# Side-chain replacements in a nanobody against a clostridial PH domain-containing protein

A surface that mixes acidic side chains, exposed backbone and hydrophobic residues poses a problem of desolvation. A binder has to cover the nonpolar groups while supplying new hydrogen-bond partners to the polar groups that it takes out of water. Here a nanobody (VHH) of 123 residues meets such a site, formed by helices and loops of a PH domain-containing protein from Clostridia. All structures and effects on binding are computational predictions, not measurements.

Target sequence: MKIWARVRKNNKTTEQDVVEIPQKDASEVEDWHEALCELCSKLNLSRPVILDKHVNELLRFSHTVFRPDDFMEQVTFDRLEVELF

Starting nanobody sequence: EVQLVESGGGLVQPGGSLTLSCAASGFTVSSYGMAWYRQAPGKKRELVAYISSSGSVYYMDSVKGRFTISRDNAKNSVYLQMNSLRAEDTAVYYCAKLKYPYGALYSSSVAYWGQGTLVTVSS

Predicted structure:
């Protein structure tokens, strides 16, 4: 399964990347923090906290959004969009 | 054997304060992510506050500025200071040890739950 992440600021994508993980779909992922680790490293980001709402959106819609309030450190972008394909 | 024992719950008026304590045994609290969750009657258990093994903190929006999570490594304990309490804060509060050291705060990422302590905010 592939994960696509986009850093959004002022309605523009400032950075993006794709990684592949061994799980076939979202239901096989147990540690979402680990699953996003390579993407956040490639984008030079700290990893957001991952809540039930994020996992539910990934399972149901193959998409979620992390807002600045989901990061334990201050961030300068408007959101991190994550999509599965 | 891992044990988490919460204390400090009770009845308090709106605007009041309480301090919850979580005494841990069978593991070192500074080696893991620790969290407080709460469950109001008829609702799902929800995250309130989190402290990572490195000491980074996270709060749900509704408690930011009112609640403070802290850790005392010498006492192997985690605390939740609750100020400016509101009726909607009424719930059973649970201490939780997380499976992962950082950032995974969804329900299936909890390794151990405490028994809970009741907080009632009522005039």
């Amino acid at each position: 399964m592939k994960i696509w992440a986009r850093v959004r600021k002022n309605n523009k994508t400032t950075e993006q990347d794709v990684v592949e993980i061994p799980q076939k779909d979202a239901s096989e992922v147990e540690d979402w923090h680990e699953a996003l680790c390579e993407l956040c490293s490639k984008l030079n980001l700290s990893r957001p906290v991952i809540l039930d709402k994020h996992v539910n959106e990934l399972l149901r819609f193959s998409h979620t959004v992390f807002r600045p309030d989901d990061f334990m450190e201050q961030v300068t972008f408007d959101r991190l969009e994550v999509e599965l394909f | 054997e891992v044990q988490l024992v919460e204390s400090g719950g009770g009845l308090v008026q709106p605007g009041g304060s309480l301090t919850l304590s979580c005494a841990a045994s069978g593991f070192t609290v500074s080696s893991y992510g620790m969290a407080w969750y709460r469950q109001a009657p008829g609702k799902k258990r929800e995250l309130v506050a989190y402290i990572s093994s490195s000491g980074s903190v996270y709060y749900m929006d509704s408690v930011k500025g009112r609640f403070t999570i802290s850790r005392d490594n010498a006492k192997n304990s985690v605390y939740l200071q609750m100020n400016s309490l509101r009726a909607e804060d009424t719930a059973v509060y649970y201490c939780a040890k997380l499976k992962y050291p950082y950032g995974a705060l969804y329900s299936s990422s909890v390794a151990y739950w405490g028994q809970g302590t009741l907080v009632t905010v009522s005039s």

Numbering is sequential along each chain and follows no antibody scheme. In the starting complex, the nanobody's third complementarity-determining loop (CDR3) makes main-chain hydrogen bonds to target I50 through G103, L105 and Y106. In the same loop, Y100 rests on target D31, Y102 on target H33 and M72, and S107 bonds to target D52. From CDR2, Y50, S56 and Y58 gather around target M72.

Each round makes one or more replacements in the template, meaning the best nanobody so far, and is judged against it.

## The CDR2 and CDR3 footprint

Round 1 makes S56I+G103V, which is predicted to be highly detrimental as far as binding the target goes. In the template, S56 lies against target M72 and G103 pairs its backbone with that of target I50. The variant cannot be placed reliably on the target, so its contacts are unknown. A branched valine may obstruct the close approach that glycine allows, but the two replacements cannot be judged separately. The starting design remains the template.

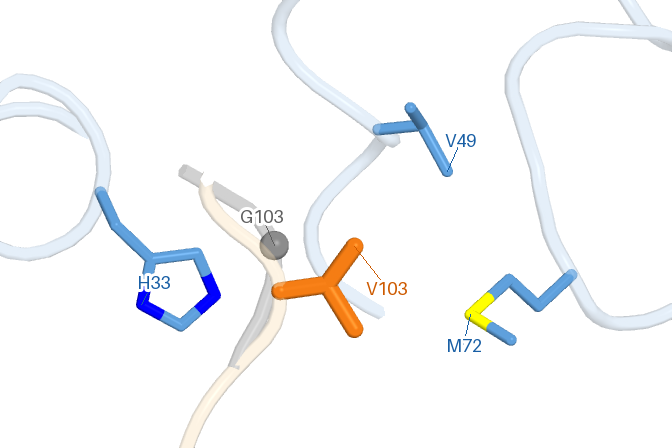
G103V near target H33, V49 and M72, with the old side chain in gray, the new one in orange and target residues in blue. Only one of the repeated predictions is pictured each time, with dashes for its possible hydrogen bonds; the description keeps to bonds found in a majority of the models.

For the G103T+S107H variant of round 2, the modelled interface binds far worse. The template's G103 bonds to the main chain of target I50, while S107 engages target D52 through both its backbone and its hydroxyl. Both replacements add bulk where the chains come within hydrogen-bonding distance, and either could explain why no dependable complex emerges. Neither is kept.

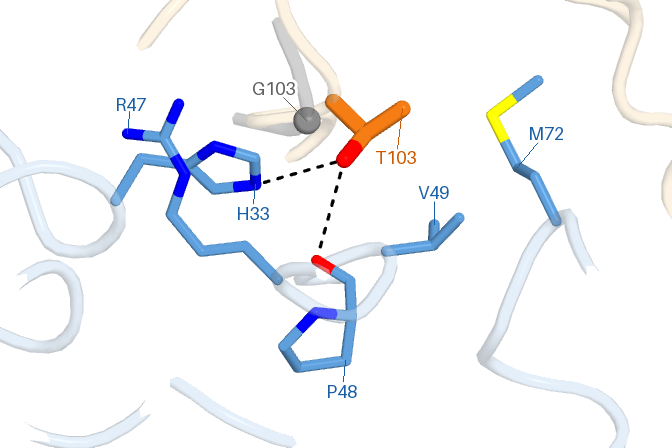
G103T with target H33, R47, P48, V49 and M72.

If we introduce V57T+Y106T in round 3, the prediction is much looser binding. Binder V57 only grazes target M72. Binder Y106, by contrast, lies against target W32, I50, D52 and V55 and hydrogen-bonds to the backbone of target E30 and W32. The variant has no well-defined binding mode and is set aside. Loss of the tyrosine is the likelier cause, although this pair alone cannot establish that.

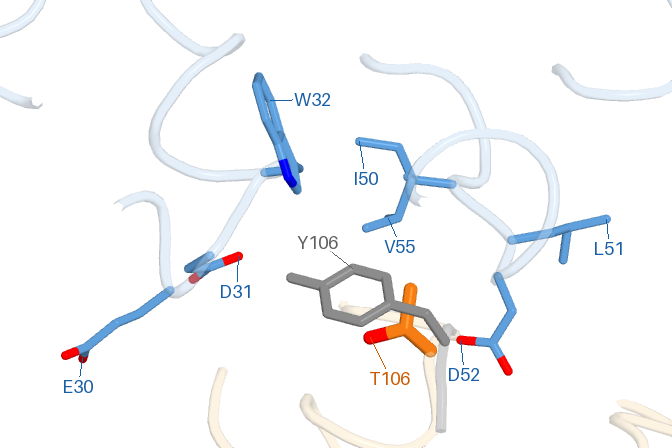
Y106T among target E30, W32, I50, D52 and V55.

## CDR3 side chains between target H33 and D52

In round 4, Y102S is computed to be beneficial for binding to the target. The tyrosine covers target H33 and M72 and bonds to H33 through its backbone. Serine gives up the methionine contact but stays against the histidine, now bonding to it through the side-chain hydroxyl. A small polar group appears to suit this spot better than a large ring. Y102S enters the template.

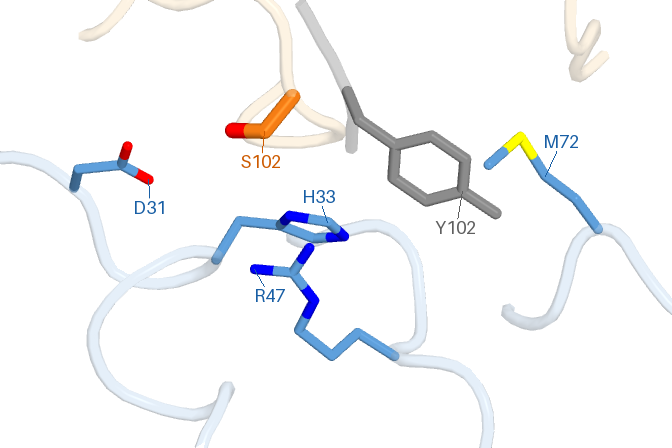
Y102S with target D31, H33, R47 and M72.

Y106A, in round 5, greatly weakens predicted binding. The template's tyrosine fits among target W32, I50, L51, D52 and V55, with its hydroxyl reaching the backbone of target E30 and W32. A methyl group can supply neither that surface nor that reach, and the variant finds no reliable position on the target. This single replacement suggests that Y106 is an anchor, and the template keeps it.

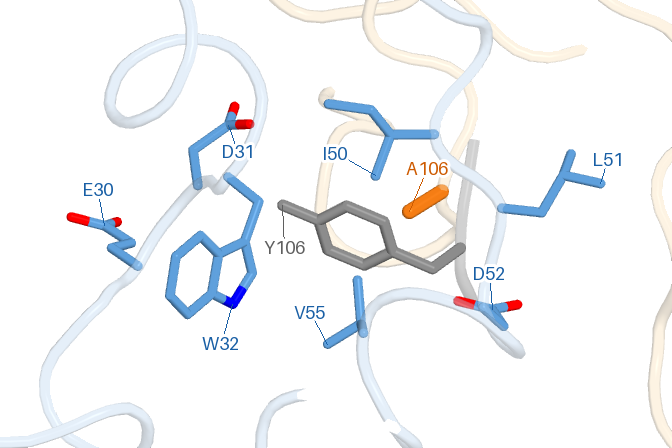
Y106A among target E30, W32, I50, L51, D52 and V55.

Round 6 combines Y106N+S107H, and in terms of expected binding the pair is strongly detrimental. The modelled complex is too uncertain for new contacts to be read. Asparagine can form hydrogen bonds, but it is probably too short to span from target I50 to E30 as tyrosine does. Histidine also removes the hydroxyl that bonds to target D52, though its share of the loss is unresolved. The template is unchanged.

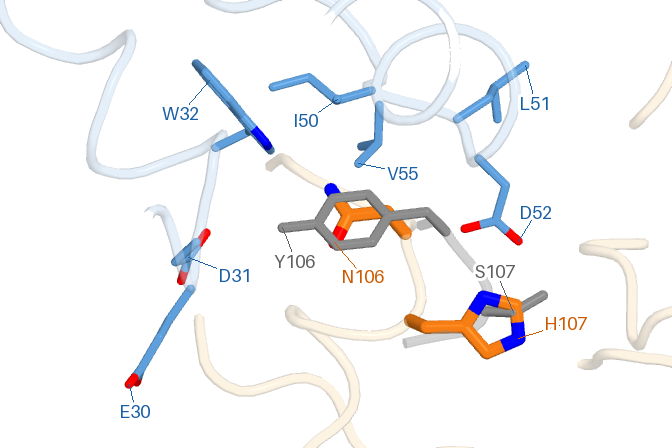
Y106N+S107H with target E30, W32, I50, D52 and V55.

With S107T in round 7, the interface is predicted to bind better. Threonine preserves the backbone and side-chain hydrogen bonds that serine makes to target D52, and it also packs against that residue. The added methyl group plausibly extends the contact at no cost to polar pairing, and branching may help hold the hydroxyl in place. The template now carries Y102S+S107T.

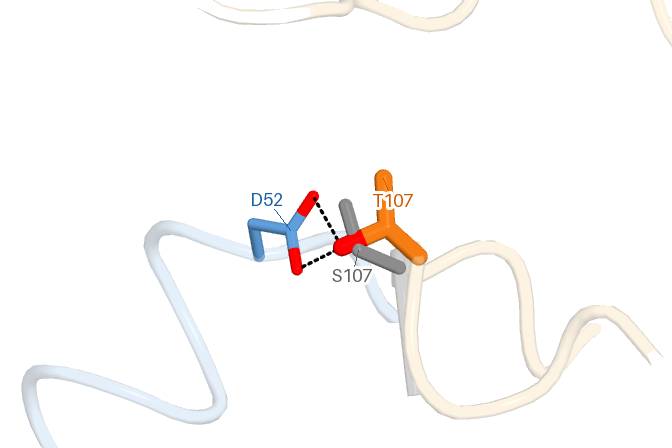
S107T beside target D52.

## The surface around target V49, I50 and M72

On introducing Y58K in round 8, we see much looser binding in the model. The tyrosine lies across target V49, D70 and M72 and bonds to the backbone of target D69. Lysine keeps the V49 contact and that bond, reaches target L51 and forms a salt bridge with target D70, but it leaves M72.

Elsewhere, binder Y100 gains a bond to target D31, binder S102 loses its bond to target H33, and binder D61 no longer sits close to the like charge of target D69. The apparently better electrostatics do not seem to repay the loss of aromatic packing, and Y58 stays.

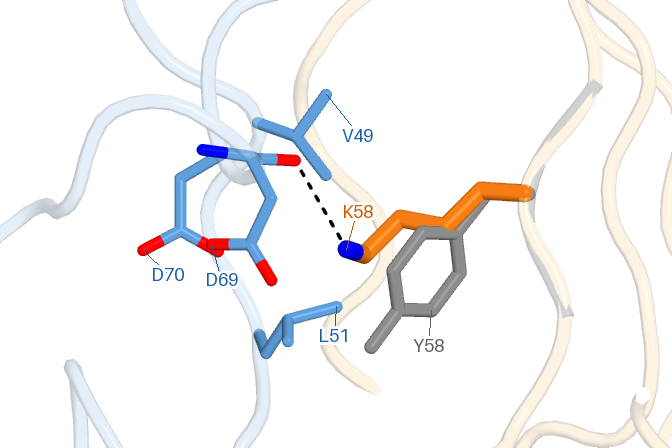
Y58K with target V49, L51, D69 and D70, the old binder superimposed on the new pose.

For predicted binding, G103S in round 9 is very harmful. Serine retains the main-chain pairing with target I50, touches target V49 and bonds to the backbone of target P48. However, the glycine's backbone bond to target H33 disappears, and binder L105 loses contact with target L51. Even a small side chain may disturb the way this loop settles on the surface. Glycine is retained.

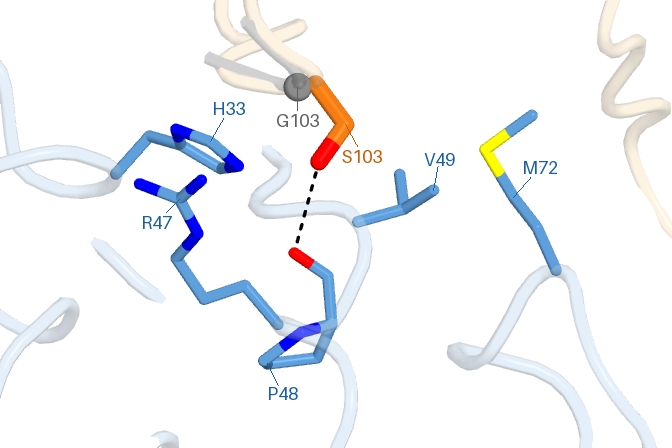
G103S with target H33, R47, P48, V49 and M72.

Y106W, in round 10, sharply weakens computed binding. Tryptophan still packs against target W32, I50, D52 and V55, and it exchanges target L51 for D31. It does not reproduce the tyrosine's bonds to the backbone of target E30 and W32, and binder S102 now meets target H33 only through its backbone. An aromatic ring alone therefore seems insufficient, with the shape and hydroxyl of tyrosine probably both contributing. The replacement is not carried forward.

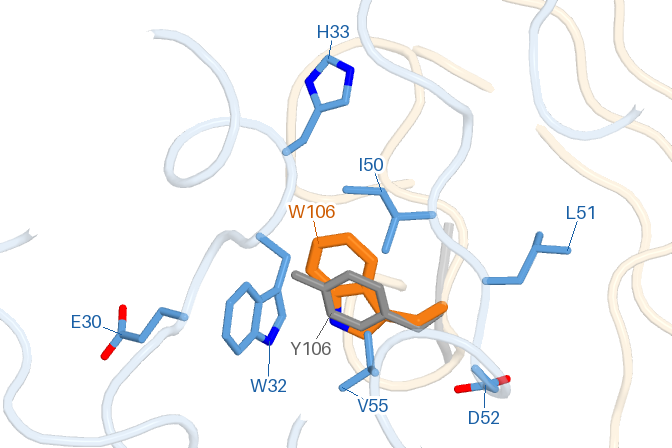
Y106W among target E30, W32, H33, I50, D52 and V55.

Round 11 makes V57T alone, which is essentially neutral as far as predicted binding goes. Valine and threonine are similar in shape, and each merely brushes target M72, so the change in polarity has little to act on. This supports reading the loss in round 3 as an effect of Y106T. The template keeps V57.

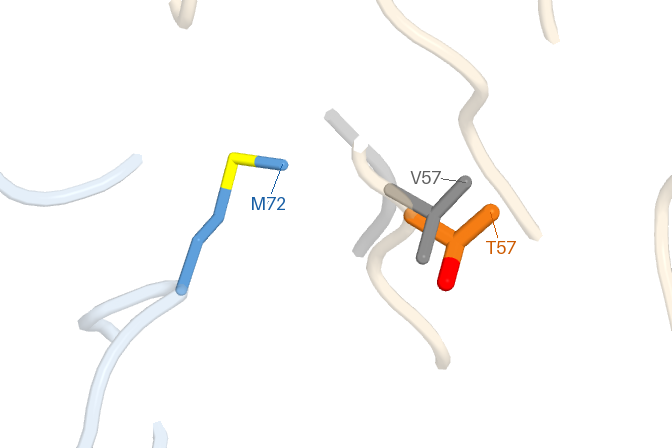
V57T near target M72.

For the G103F variant of round 12, the interface is expected to bind far worse. The new ring rests on target H33 and M72 and the pairing with target I50 survives, but the backbone bond to H33 is lost and the nanobody shifts. Binder Y50 leaves target M72, binder Y58 leaves target D70, and binder Y100 leaves target E30. Making room for the ring apparently costs packing across the interface, and the template stands.

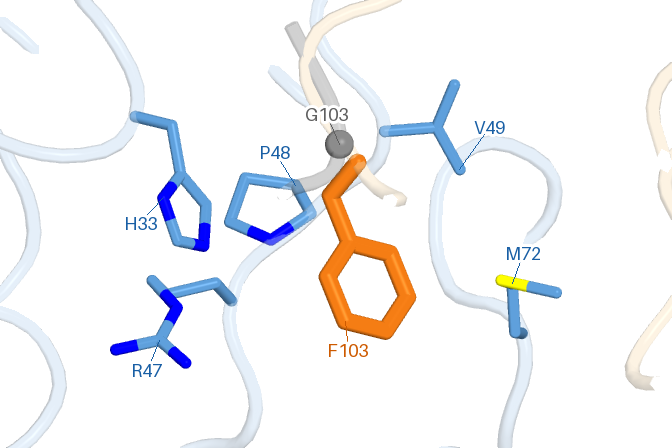
G103F with target H33, R47, P48, V49 and M72.

## The middle of CDR3 and its CDR2 flank

If we introduce P101D+A104S in round 13, the model gives tighter binding. Neither proline nor aspartate at binder position 101 holds a persistent contact with the target. At position 104, alanine only skims target D31, H33 and I50, whereas serine bonds to target D31 and to the backbone of target W32 and H33. Binder S102 switches its hydrogen bond from target H33 to D31, and binder L105 loses contact with target L51.

The new polar network is an attractive explanation, but an effect of P101D on loop shape cannot be excluded. Both replacements join Y102S+S107T in the template.

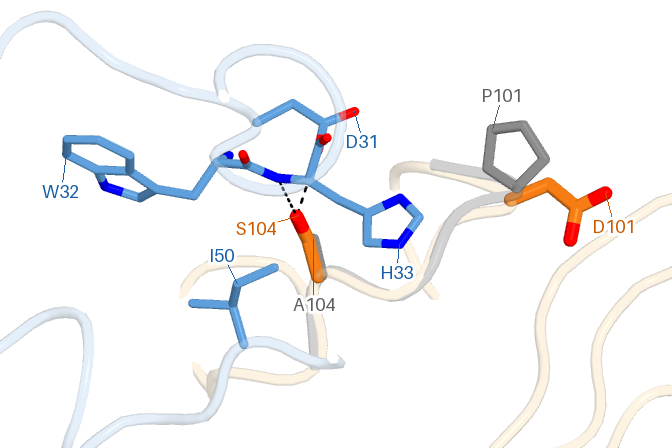
P101D+A104S with target D31, W32, H33 and I50.

In round 14, L105N is severely harmful to modelled binding. Leucine covers target V49 while its main chain pairs with target I50, and with asparagine no trustworthy arrangement of the two proteins is found. The side chains are comparable in size, so polarity is the probable difficulty: an amide is costly to desolvate against a valine that offers it no hydrogen bond. L105 stays.

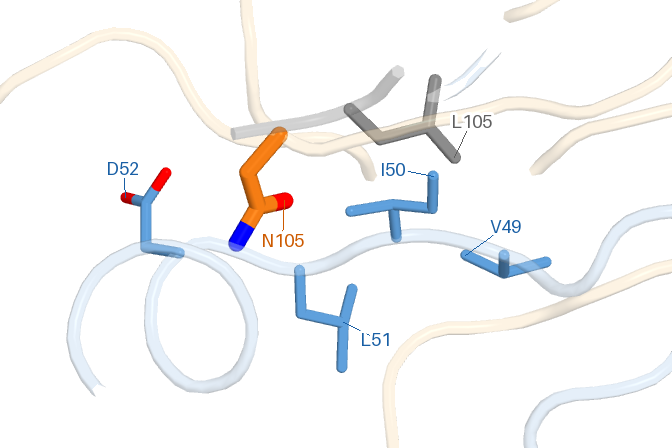
L105N with target V49, I50, L51 and D52.

G103Y, in round 15, weakens predicted binding. Tyrosine packs against target H33, V49 and M72 and keeps the pairing with target I50. Like serine and phenylalanine, however, it forfeits the backbone bond to target H33, which may depend on a conformation or a close approach open to glycine. The penalty is milder than for those replacements, but the templates differ and the contacts do not explain the gap. Glycine remains.

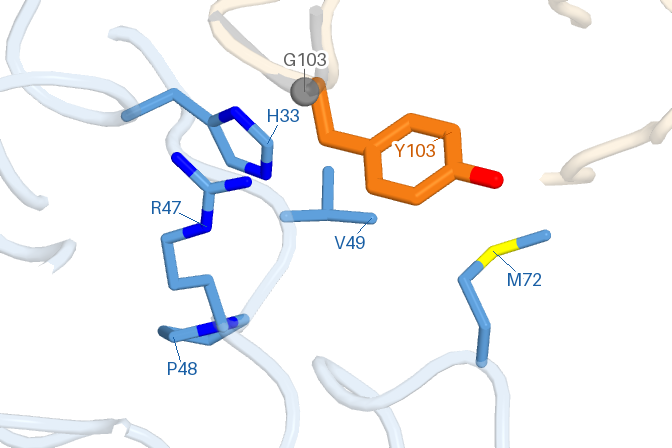
G103Y with target H33, R47, P48, V49 and M72.

Round 16 makes Y58F, which is about neutral in terms of computed binding. Phenylalanine keeps the packing against target V49, D70 and M72 and gives up the hydrogen bond to the backbone of target D69. Lysine keeps that bond in round 8 yet fares much worse, so the ring appears to matter more than the hydroxyl. With no clear gain, the template retains tyrosine.

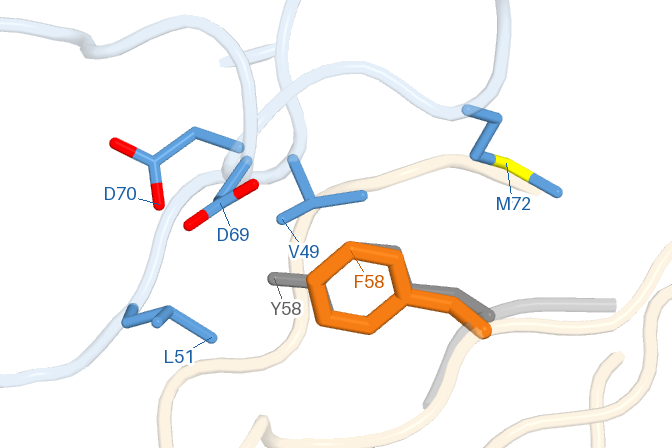
Y58F with target V49, L51, D69, D70 and M72.

For the S102Y variant of round 17, the predicted interface binds far worse. The restored tyrosine still lies on target H33 and bonds to it through the backbone. The serine's bond to target D31 is gone, as is the bond from binder G103 to target H33. The direction agrees with round 4 and suggests that the ring interferes with the surrounding polar network. S102 is kept.

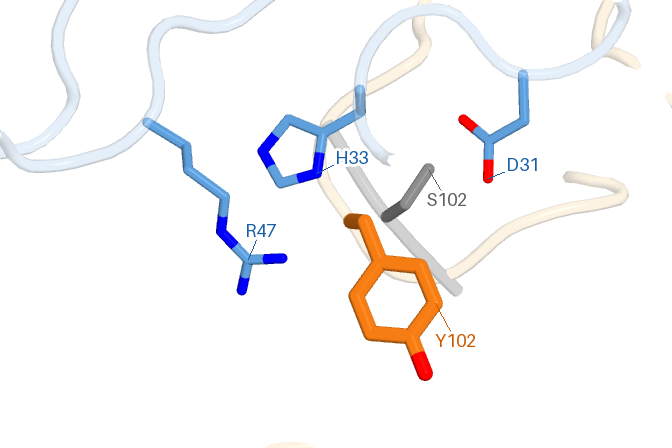
S102Y with target D31, H33 and R47.

## The interface as a whole

The best design overall is the template from round 13, which differs from the start by P101D+Y102S+A104S+S107T. It ranks far above the starting nanobody in predicted binding, and its interface is modelled with confidence.

Final nanobody sequence: EVQLVESGGGLVQPGGSLTLSCAASGFTVSSYGMAWYRQAPGKKRELVAYISSSGSVYYMDSVKGRFTISRDNAKNSVYLQMNSLRAEDTAVYYCAKLKYDSGSLYTSSVAYWGQGTLVTVSS

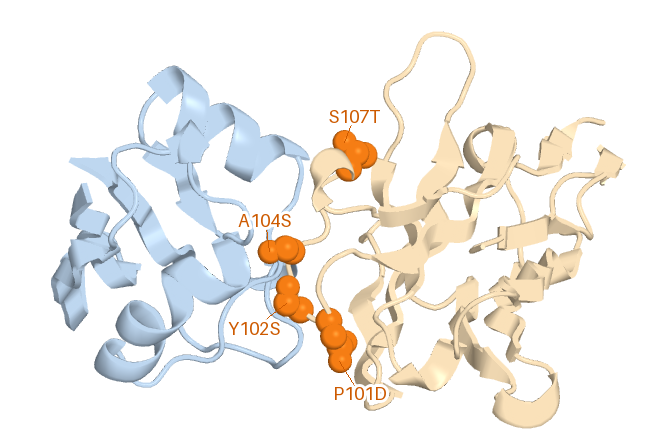
The final complex, with the target in pale blue, the binder in pale orange and the side chains that differ from the start as orange spheres.

The predictions favor a CDR3 that pairs its backbone with target I50 through glycine at 103, a hydrophobic leucine at 105 and tyrosine at 106. The leucine covers target V49, while the tyrosine both packs among target W32, I50 and V55 and bonds to exposed target backbone.

Around this core they favor small hydroxyl side chains: serine at binder position 102 beside target D31 and H33, and threonine at 107 against target D52. Serine at 104 fits the same pattern, although it is assessed only together with aspartate at 101. In CDR2, position 58 does best with an aromatic ring, tyrosine or phenylalanine, over target V49, D70 and M72, while position 57 accepts valine or threonine.

The changes to avoid, according to these predictions, are adding a side chain at binder position 103, returning a bulky tyrosine to 102, placing a polar amide at 105, substituting a smaller residue or tryptophan at 106, and trading the ring at 58 for a salt bridge.